User: The target is a DUF3224 domain-containing protein from Pseudomonas, and the sequence may be just one domain of it: MSSNVTGTMKGTISEKKTGLKRAFTSTDVFRNNSDHRLNVTGYAGGFAGEGIAFRLADENAPSGTYHVGSSSVVSLFYFVNPSGEVFEAVTGGTLHLQNHQPEERINGQLNFSYHTRAAERVDVEVVFAIEGIDRVP
The starting binder is a nanobody of 119 residues: QVQLQESGGGLVQSGGSLRLSCAASRNVGSYLSMGWYRQAPGNQRELVASIFRDGSTDYVDSVKGRFTISRDIAENTVYLQMNSLNPEDTAVYYCKGYLPRGGSLLPYWGKGTQVTVSS

Computed backbone of the complex, before any changes:
């Protein structure tokens, strides 16, 4: 019925133009295997919320380093929940994954950038640790 | 199955208009956002226009004032009205949407529809 997935996604969002740095903290994390992929999303904040999501091509992706722009990384993006805006990671971002498959546990780090509507660069650095998988048909 | 299906492409003369449709198998109101991308031969796929859940829209500079993205929740469809077309708009146009499934926000692509603008 409800998700048994637990964990965190925590780090820093840095705006290049202003020099502003702020924390990103998610304790509302999800992992599922929809479409036979490894899908993760972390939500932060309620109605004024935001989030980070990624999708790897292989639902059983081995531990390793994954690069935005490769076929192994289907998507990596930052989003703003109230508006619905989505900002895809630019090529060159990375995902370091440790996948503990018998234990259904992953941890790792995301390092990527995106551009705002005004074409201004934002850097994202987060670590994640997630237990469980919501398996879907 | 989550499916997005484009239609409305074709051959049109420079200065002409086309309306593309993206029919969704899931309620278009359930998507966080939807958009149109295009890919000309030899080029990377590029964003053209987005429509967000709150109804706001965004466009790349090269199509501002000429293209309009919209959605019709009752028809379960997203549209791209393309006016004042020129040969540089020739491309395969793709619909993309970001849909929550099982808590995760997932991207989905359509198969594409060819738009060819002749001089």
């Amino acid at each position: 019925m409800s998700s048994n997935v637990t964990g965190t996604m925590k780090g820093t969002i840095s705006e290049k133009k202003t020099g502003l740095k702020r924390a990103f903290t998610s304790t509302d994390v999800f992992r599922n295997n929809s479409d036979h992929r490894l899908n993760v999303t972390g939500y932060a904040g309620g109605f004024a919320g935001e989030g980070i999501a990624f999708r790897l091509a292989d639902e059983n992706a081995p531990s390793g380093t994954y690069h935005v722009g490769s076929s192994s990384v289907v998507s990596l993006f930052y989003f703003v929940n109230p508006s619905g805006e989505v900002f895809e990671a630019v090529t060159g971002g990375t995902l370091h994954l440790q996948n503990h498959q018998p234990e259904e546990r992953i941890n790792g780090q995301l390092n990527f950038s995106y551009h705002t509507r005004a074409a201004e660069r934002v850097d994202v650095e987060v670590v994640f640790a997630i237990e469980g998988i919501d398996r879907v048909p | 199955q989550v499916q997005l299906q484009e239609s409305g492409g074709g051959l049109v003369q420079s200065g002409g208009s086309l309306r593309l449709s993206c029919a969704a198998s899931r309620n278009v109101g359930s998507y966080l956002s939807m958009g149109w991308y295009r890919q000309a031969p030899g080029n990377q796929r590029e964003l053209v226009a987005s429509i967000f859940r709150d109804g706001s829209t965004d466009y790349v500079d090269s199509v501002k004032g000429r293209f309009t993205i919209s959605r019709d929740i009752a028809e379960n469809t997203v549209y791209l009205q393309m006016n004042s077309l020129n040969p540089e708009d020739t491309a395969v146009y793709y619909c993309k949407g970001y849909l929550p499934r099982g808590g995760s926000l997932l991207p989905y692509w359509g198969k594409g529809t060819q738009v060819t603008v002749s001089s």
Where on the target does it sit?

Reply: Mostly on strands. The target offers a greasy patch (Phe77, Phe79, Val86) with Tyr43 nearby, acids at Asp35, Glu85 and Glu88, and bases at Arg55 and Arg117. The nanobody's CDR3 covers much of this, while CDR1 and CDR2 reach toward Gly84, Asn81 and Arg117. Numbering runs straight along each chain, not by an antibody scheme. Everything here is computed: a structure prediction model's interface score, not a lab assay, decides whether a swap counts as better or worse.

User: Start with a double swap, Leu32Pro in CDR1 and Pro107His in CDR3. What consequence does it have for binding?

Reply: Binding is predicted to become much weaker. In the starting design, the incumbent for now, Leu32 rests against the target's Phe79 and Gly84, and Pro107 against Arg55 and Ser75. With both swaps the model cannot settle on a pose, so no new contacts can be read. Proline's stiffness in CDR1 may contribute, but the pair doesn't show which swap does the harm.

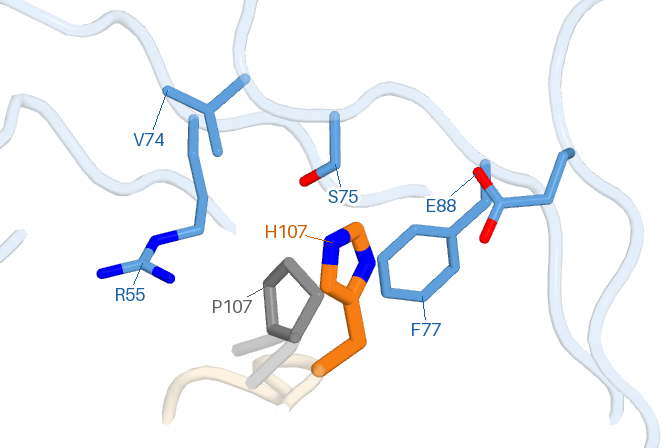
Pro107His in close-up, with the old side chain in gray, the new one in orange and the target's Arg55, Val74, Ser75, Phe77 and Glu88 in blue. In every panel, a dashed line is a polar contact in that particular model; the text counts only contacts that most of the models share.

User: Would Leu32Pro with Arg53Gly, in CDR2, be a stronger or a weaker candidate?

Reply: Much weaker, by prediction. Arg53's side chain hydrogen-bonds to Asn81 of the target, at both its side chain and its backbone. Glycine has no side chain to do that, and Leu32Pro again puts the packing on Phe79 and Gly84 at risk. The predicted pose is unreliable, and the two effects can't be separated.

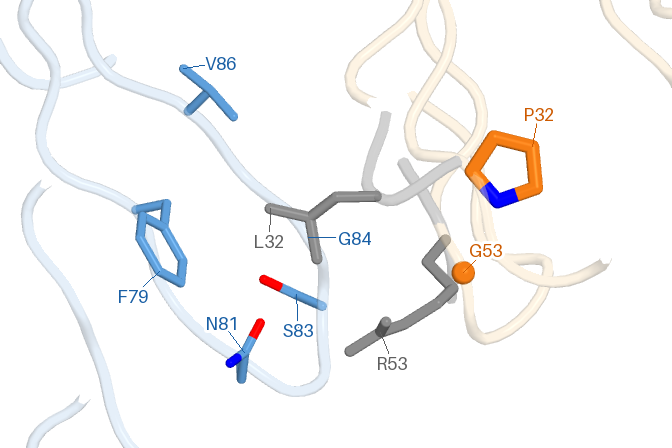
Leu32Pro and Arg53Gly beside the target's Phe79, Asn81, Ser83, Gly84 and Val86.

User: Does the candidate with Leu106Thr and Tyr108Pro, both in CDR3, show enhanced affinity over the incumbent?

Reply: No, its predicted affinity is far lower. Leu106 packs against the target's Asn39 and Arg55, while Tyr108 both packs on Asp35 and hydrogen-bonds to it. Threonine is smaller and more polar than leucine, and proline has neither tyrosine's ring nor its hydroxyl. Either loss could matter, but the model gives no dependable pose and the swaps were made together.

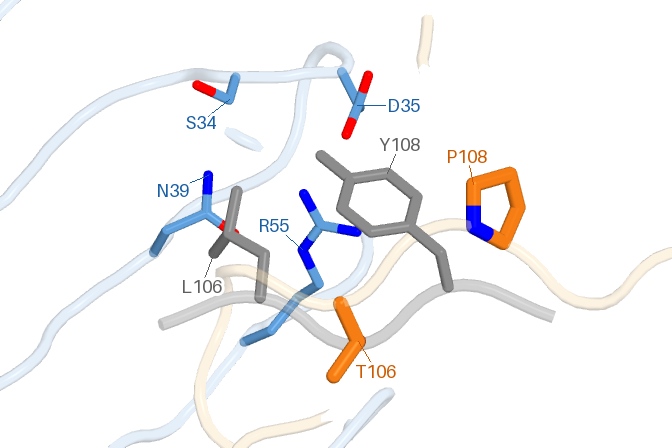
Leu106Thr and Tyr108Pro laid onto the earlier design's pose, near the target's Ser34, Asp35, Asn39 and Arg55.

User: I only have budget for variants that improve binding. Does Thr57Val, in CDR2, qualify?

Reply: It doesn't; predicted binding is flat. Thr57 sits at the rim, just grazing the target's Arg117, and valine does the same. They are similar in size, which plausibly explains the tie. Arg53 loses its hydrogen bonds to Asn81 in this model, yet the ranking hardly moves. The incumbent stays.

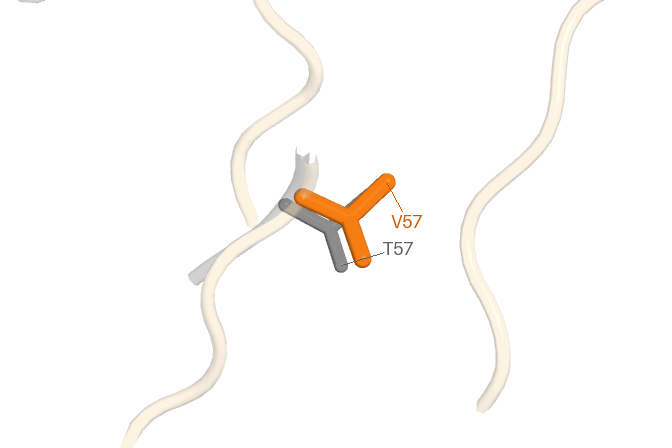
Thr57Val in close-up, with no target residue near enough to be drawn.

User: So if I introduce Ser33Arg in CDR1, does binding go down?

Reply: Yes, the predicted drop is large. Ser33 is a small residue lightly touching the target's Gly84 and Val86. Arginine packs on Val86 instead, probably a poor match, since it sets a long, charged side chain against a greasy one. Pro107 gains a backbone hydrogen bond to Arg55, but Asp58 loses its packing on Arg117.

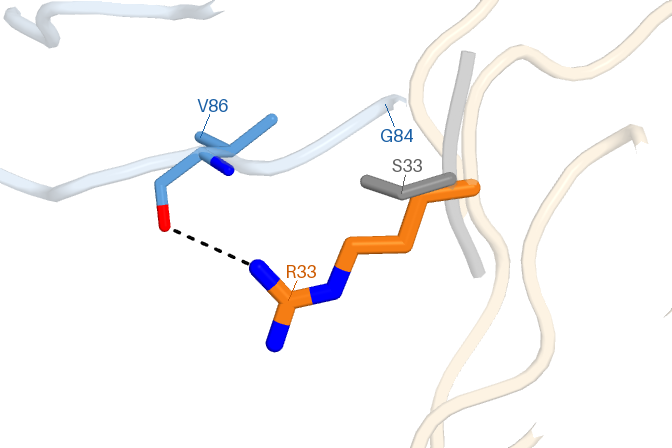
Ser33Arg beside the target's Gly84 and Val86.

User: What consequence does Ser56Asp, in CDR2, have for binding?

Reply: None to speak of; predicted binding is about unchanged. Ser56 has no steady contact with the target. Aspartate carries the right charge for the target's Arg117 but only brushes it, without forming a salt bridge. An opposite charge probably helps little when it makes so little contact.

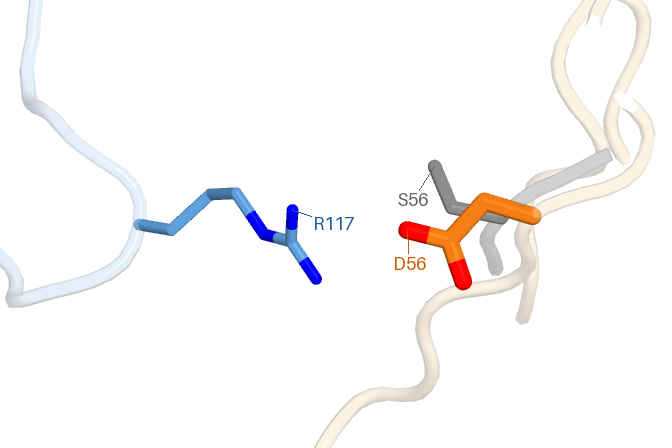
Ser56Asp and the target's Arg117.

User: Would Leu32Val in CDR1 plus Thr57Met in CDR2 make a stronger or a weaker candidate?

Reply: Weaker, the model suggests. Val32 still packs on the target's Gly84 but no longer reaches Phe79, as might be expected of a shorter side chain. Met57 loses even the light touch on Arg117, and Arg53 drops its hydrogen bond to Asn81's side chain. The shortened residue 32 is a reasonable suspect, though the pair leaves that unproven.

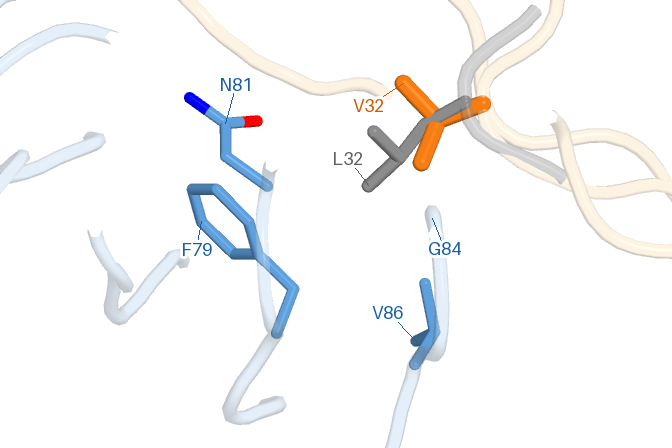
Leu32Val beside the target's Phe79, Asn81, Gly84 and Val86.

User: Does Tyr98Arg, in CDR3, show enhanced affinity over the incumbent?

Reply: No, predicted affinity is greatly diminished. Tyr98 packs on the target's Phe77, Val86 and Glu88, and hydrogen-bonds to Glu88 as well. Arginine has the right charge for Glu88, but it gives up the aromatic ring that suits the greasy neighbors, and that probably costs more. The model finds no trustworthy pose for it.

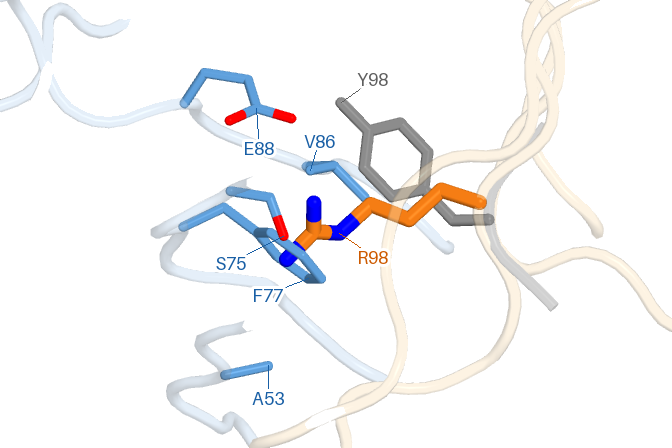
Tyr98Arg laid onto the earlier design's pose, near the target's Ala53, Ser75, Phe77, Val86 and Glu88.

User: Same budget question for Leu106Val in CDR3: does it qualify?

Reply: It doesn't; predicted binding goes down. Valine packs on the same two target residues as leucine, Asn39 and Arg55, so the listed contacts don't explain the loss. Valine is smaller, and may simply fill the space less well.

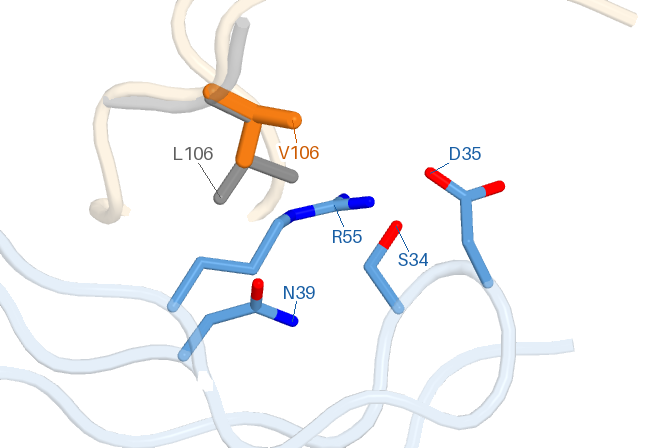
Leu106Val beside the target's Ser34, Asp35, Asn39 and Arg55.

User: If I introduce Lys96Arg in CDR3, does binding go down?

Reply: No, it holds about steady in the prediction. Lys96 forms a salt bridge with the target's Glu88, and arginine keeps it, as its matching positive charge would suggest. Arg53's hydrogen bonds to Asn81 vanish here too, again with little effect on the ranking.

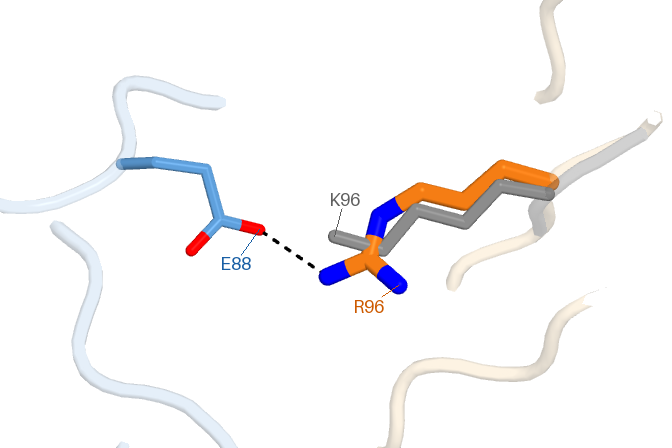
Lys96Arg facing the target's Glu88.

User: What consequence does Asp54Gly in CDR2, together with Pro100Phe in CDR3, have for binding?

Reply: Binding is predicted to become stronger, so this pair becomes the new incumbent. Asp54 only skims the target's Pro82 and Ser83, and glycine makes no steady contact. Pro100 touches nothing consistently, whereas Phe100 packs on Tyr43. An aromatic residue meeting another is a plausible source of the gain, but the swaps came together, so the credit stays open. Arg53 loses its hydrogen bond to Asn81's backbone along the way.

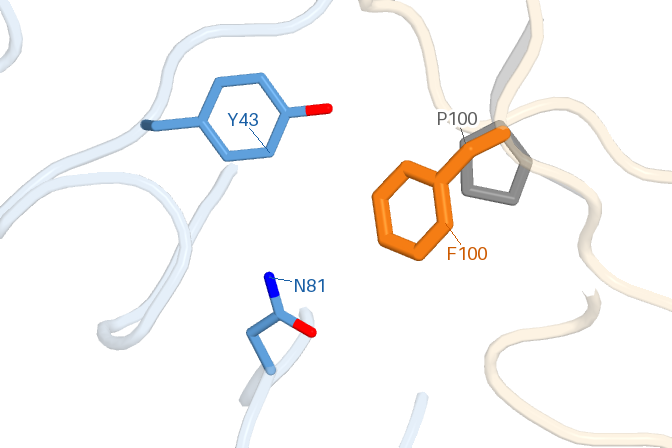
Pro100Phe beside the target's Tyr43 and Asn81.

User: On that new incumbent, would Leu106Phe be a stronger or a weaker candidate?

Reply: Much weaker, it is predicted. Leu106 still packs on Asn39 and Arg55 of the target, but with phenylalanine the model no longer commits to a pose. The smaller valine also did worse here, so leucine's size may be close to what this spot accepts.

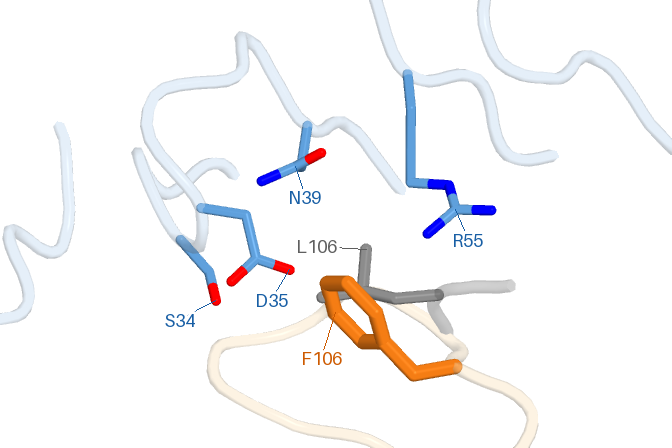
Leu106Phe beside the target's Ser34, Asp35, Asn39 and Arg55.

User: Does Phe52Trp, in CDR2, show enhanced affinity over the incumbent?

Reply: No, predicted affinity is diminished. Phe52 packs on the target's Gly84 and Glu85; tryptophan keeps both and adds Ser83. More contact with a worse ranking means the contacts don't account for the result. The extra bulk may fit awkwardly, but that is a guess.

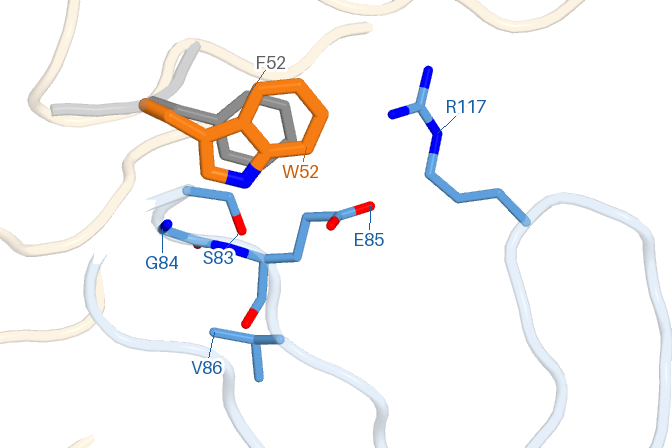
Phe52Trp among the target's Ser83, Gly84, Glu85, Val86 and Arg117.

User: And Leu32Arg in CDR1 with Gly102Trp in CDR3: does that pair qualify for my budget?

Reply: It doesn't; predicted binding falls sharply. In the incumbent, Leu32 packs on the target's Phe79, Asn81 and Gly84, and Gly102 makes a backbone hydrogen bond to Asn32. The pair puts a charge where a greasy side chain was and a large ring system where there was no side chain. Either could be disruptive, but the pose is too uncertain to say which.

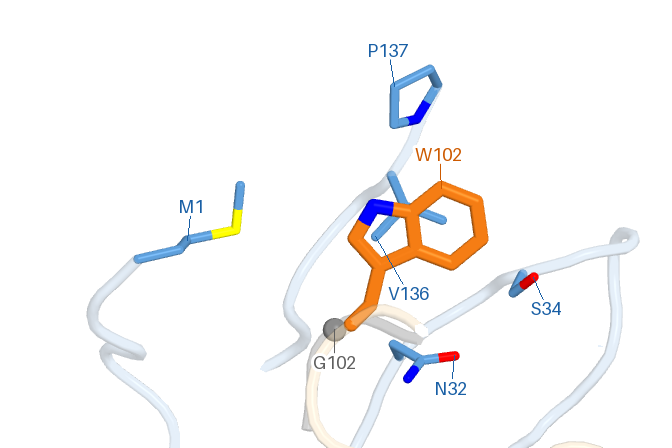
Gly102Trp near the target's Met1, Asn32, Ser34, Val136 and Pro137.

User: If I introduce Pro107Asp in CDR3, does binding go down?

Reply: No, it goes up in the prediction, and this candidate becomes the incumbent. Pro107 had only packed on the target's Ser75. Asp107 forms a salt bridge with Arg55, hydrogen-bonds to Ser75, packs on Phe77 and adds a backbone hydrogen bond to Arg55. Pairing a negative charge with Arg55 is the likeliest reason for the gain, even though Asp107 also lies close to Glu88, a like charge. Phe100 now reaches Phe79 too.

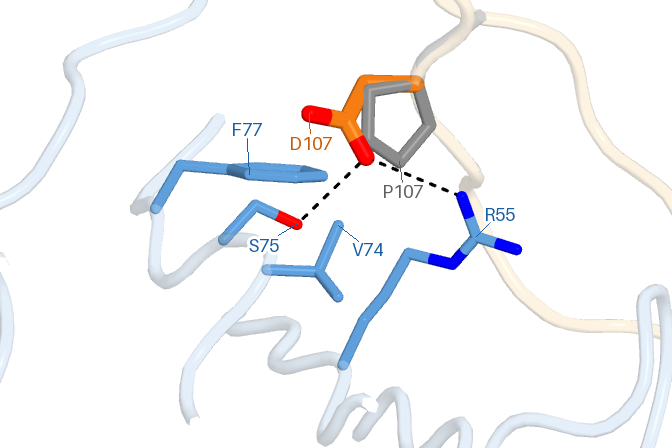
Pro107Asp beside the target's Arg55, Val74, Ser75 and Phe77.

User: What consequence does Leu32Gln, in CDR1, have for binding?

Reply: Binding is predicted to become weaker. Leu32 packs on the target's Gly84; glutamine keeps that and adds a side-chain hydrogen bond to Val80's backbone. Tyr98 also gains packing on Glu88, and Asp107 moves out of Glu88's way. Against that, Ser33 loses its hydrogen bond to Gly84's backbone. Swapping a greasy side chain for a polar one may cost more than the new bond returns.

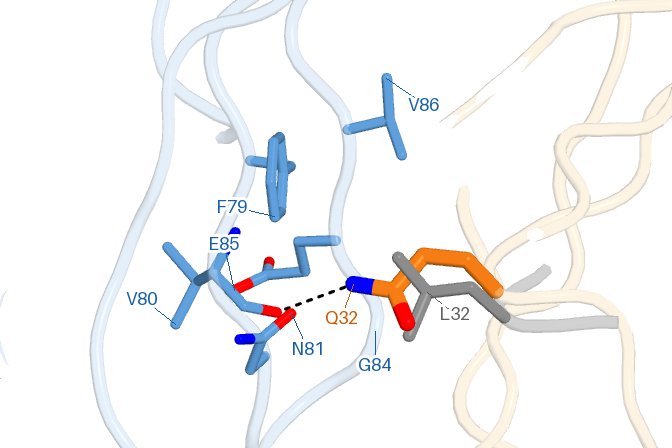
Leu32Gln among the target's Phe79, Val80, Asn81, Gly84, Glu85 and Val86.

User: Would Leu105Pro, in CDR3, be a stronger or a weaker candidate?

Reply: Weaker, according to the prediction. Leu105 packs on the target's Phe77 and Phe79 and makes a backbone hydrogen bond to Thr41. Proline keeps the packing, and touches Thr41, but loses that bond. Nearby, Phe100 lets go of Tyr43 and Phe79, and Ser104 trades its hydrogen bond to Asn32 for one to Thr41. Proline's rigidity may be disturbing the loop.

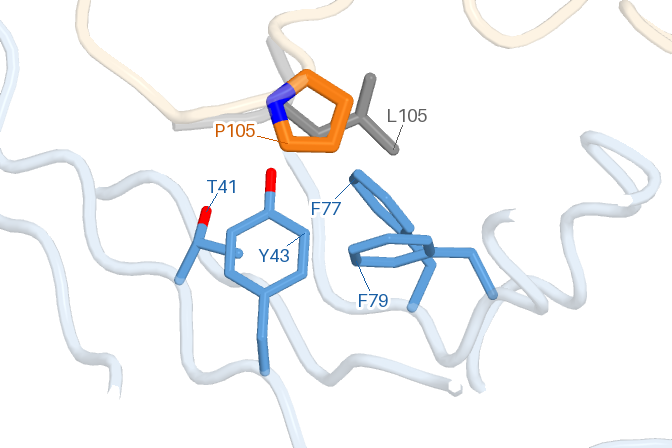
Leu105Pro beside the target's Thr41, Tyr43, Phe77 and Phe79.

User: So which design is the overall best?

Reply: The incumbent carrying Asp54Gly, Pro100Phe and Pro107Asp. It is predicted to be far better than the start, with a confident modelled interface, though whether it really binds is unknown. Its sequence is: QVQLQESGGGLVQSGGSLRLSCAASRNVGSYLSMGWYRQAPGNQRELVASIFRGGSTDYVDSVKGRFTISRDIAENTVYLQMNSLNPEDTAVYYCKGYLFRGGSLLDYWGKGTQVTVSS

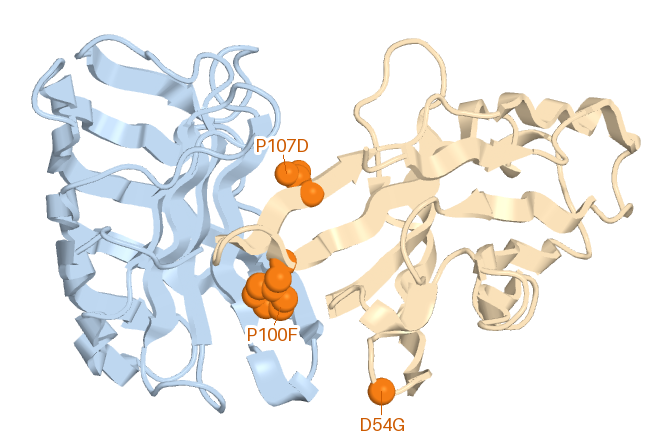
The whole final complex, with the target in pale blue, the binder in pale orange and the side chains that differ from the start as orange spheres.

User: What, then, does this target want from a binder?

Reply: The predictions favor a CDR3 that matches greasy with greasy and charge with opposite charge. Tyr98 and Leu105 cover the target's Phe77, with Tyr98 also on Val86 and Leu105 on Phe79; arginine at 98 and proline at 105 both rank lower. An aromatic residue at 100 looks useful against Tyr43 and Phe79, though it arrived alongside Asp54Gly. Position 107 favors an acid for Arg55, and position 96 a positive charge for Glu88, with lysine and arginine about equal.

Size matters too. Position 106 favors leucine over both valine and phenylalanine, position 52 phenylalanine over tryptophan, and position 33 something small rather than arginine. At position 32, leucine beats glutamine; proline, valine and arginine also did worse there, but only in pairs.

Other lessons stay tentative. Keeping Gly102 and Tyr108 seems prudent, though each was changed only alongside another residue. Arg53 is unclear: its hydrogen bonds to Asn81 can disappear with little predicted cost, and its removal was never tried alone. At the rim, Ser56Asp and Thr57Val changed little, so effort is better spent in the center. What to avoid there is bulk in tight spots, charge against greasy residues and proline where the loop's backbone is bonded to the target.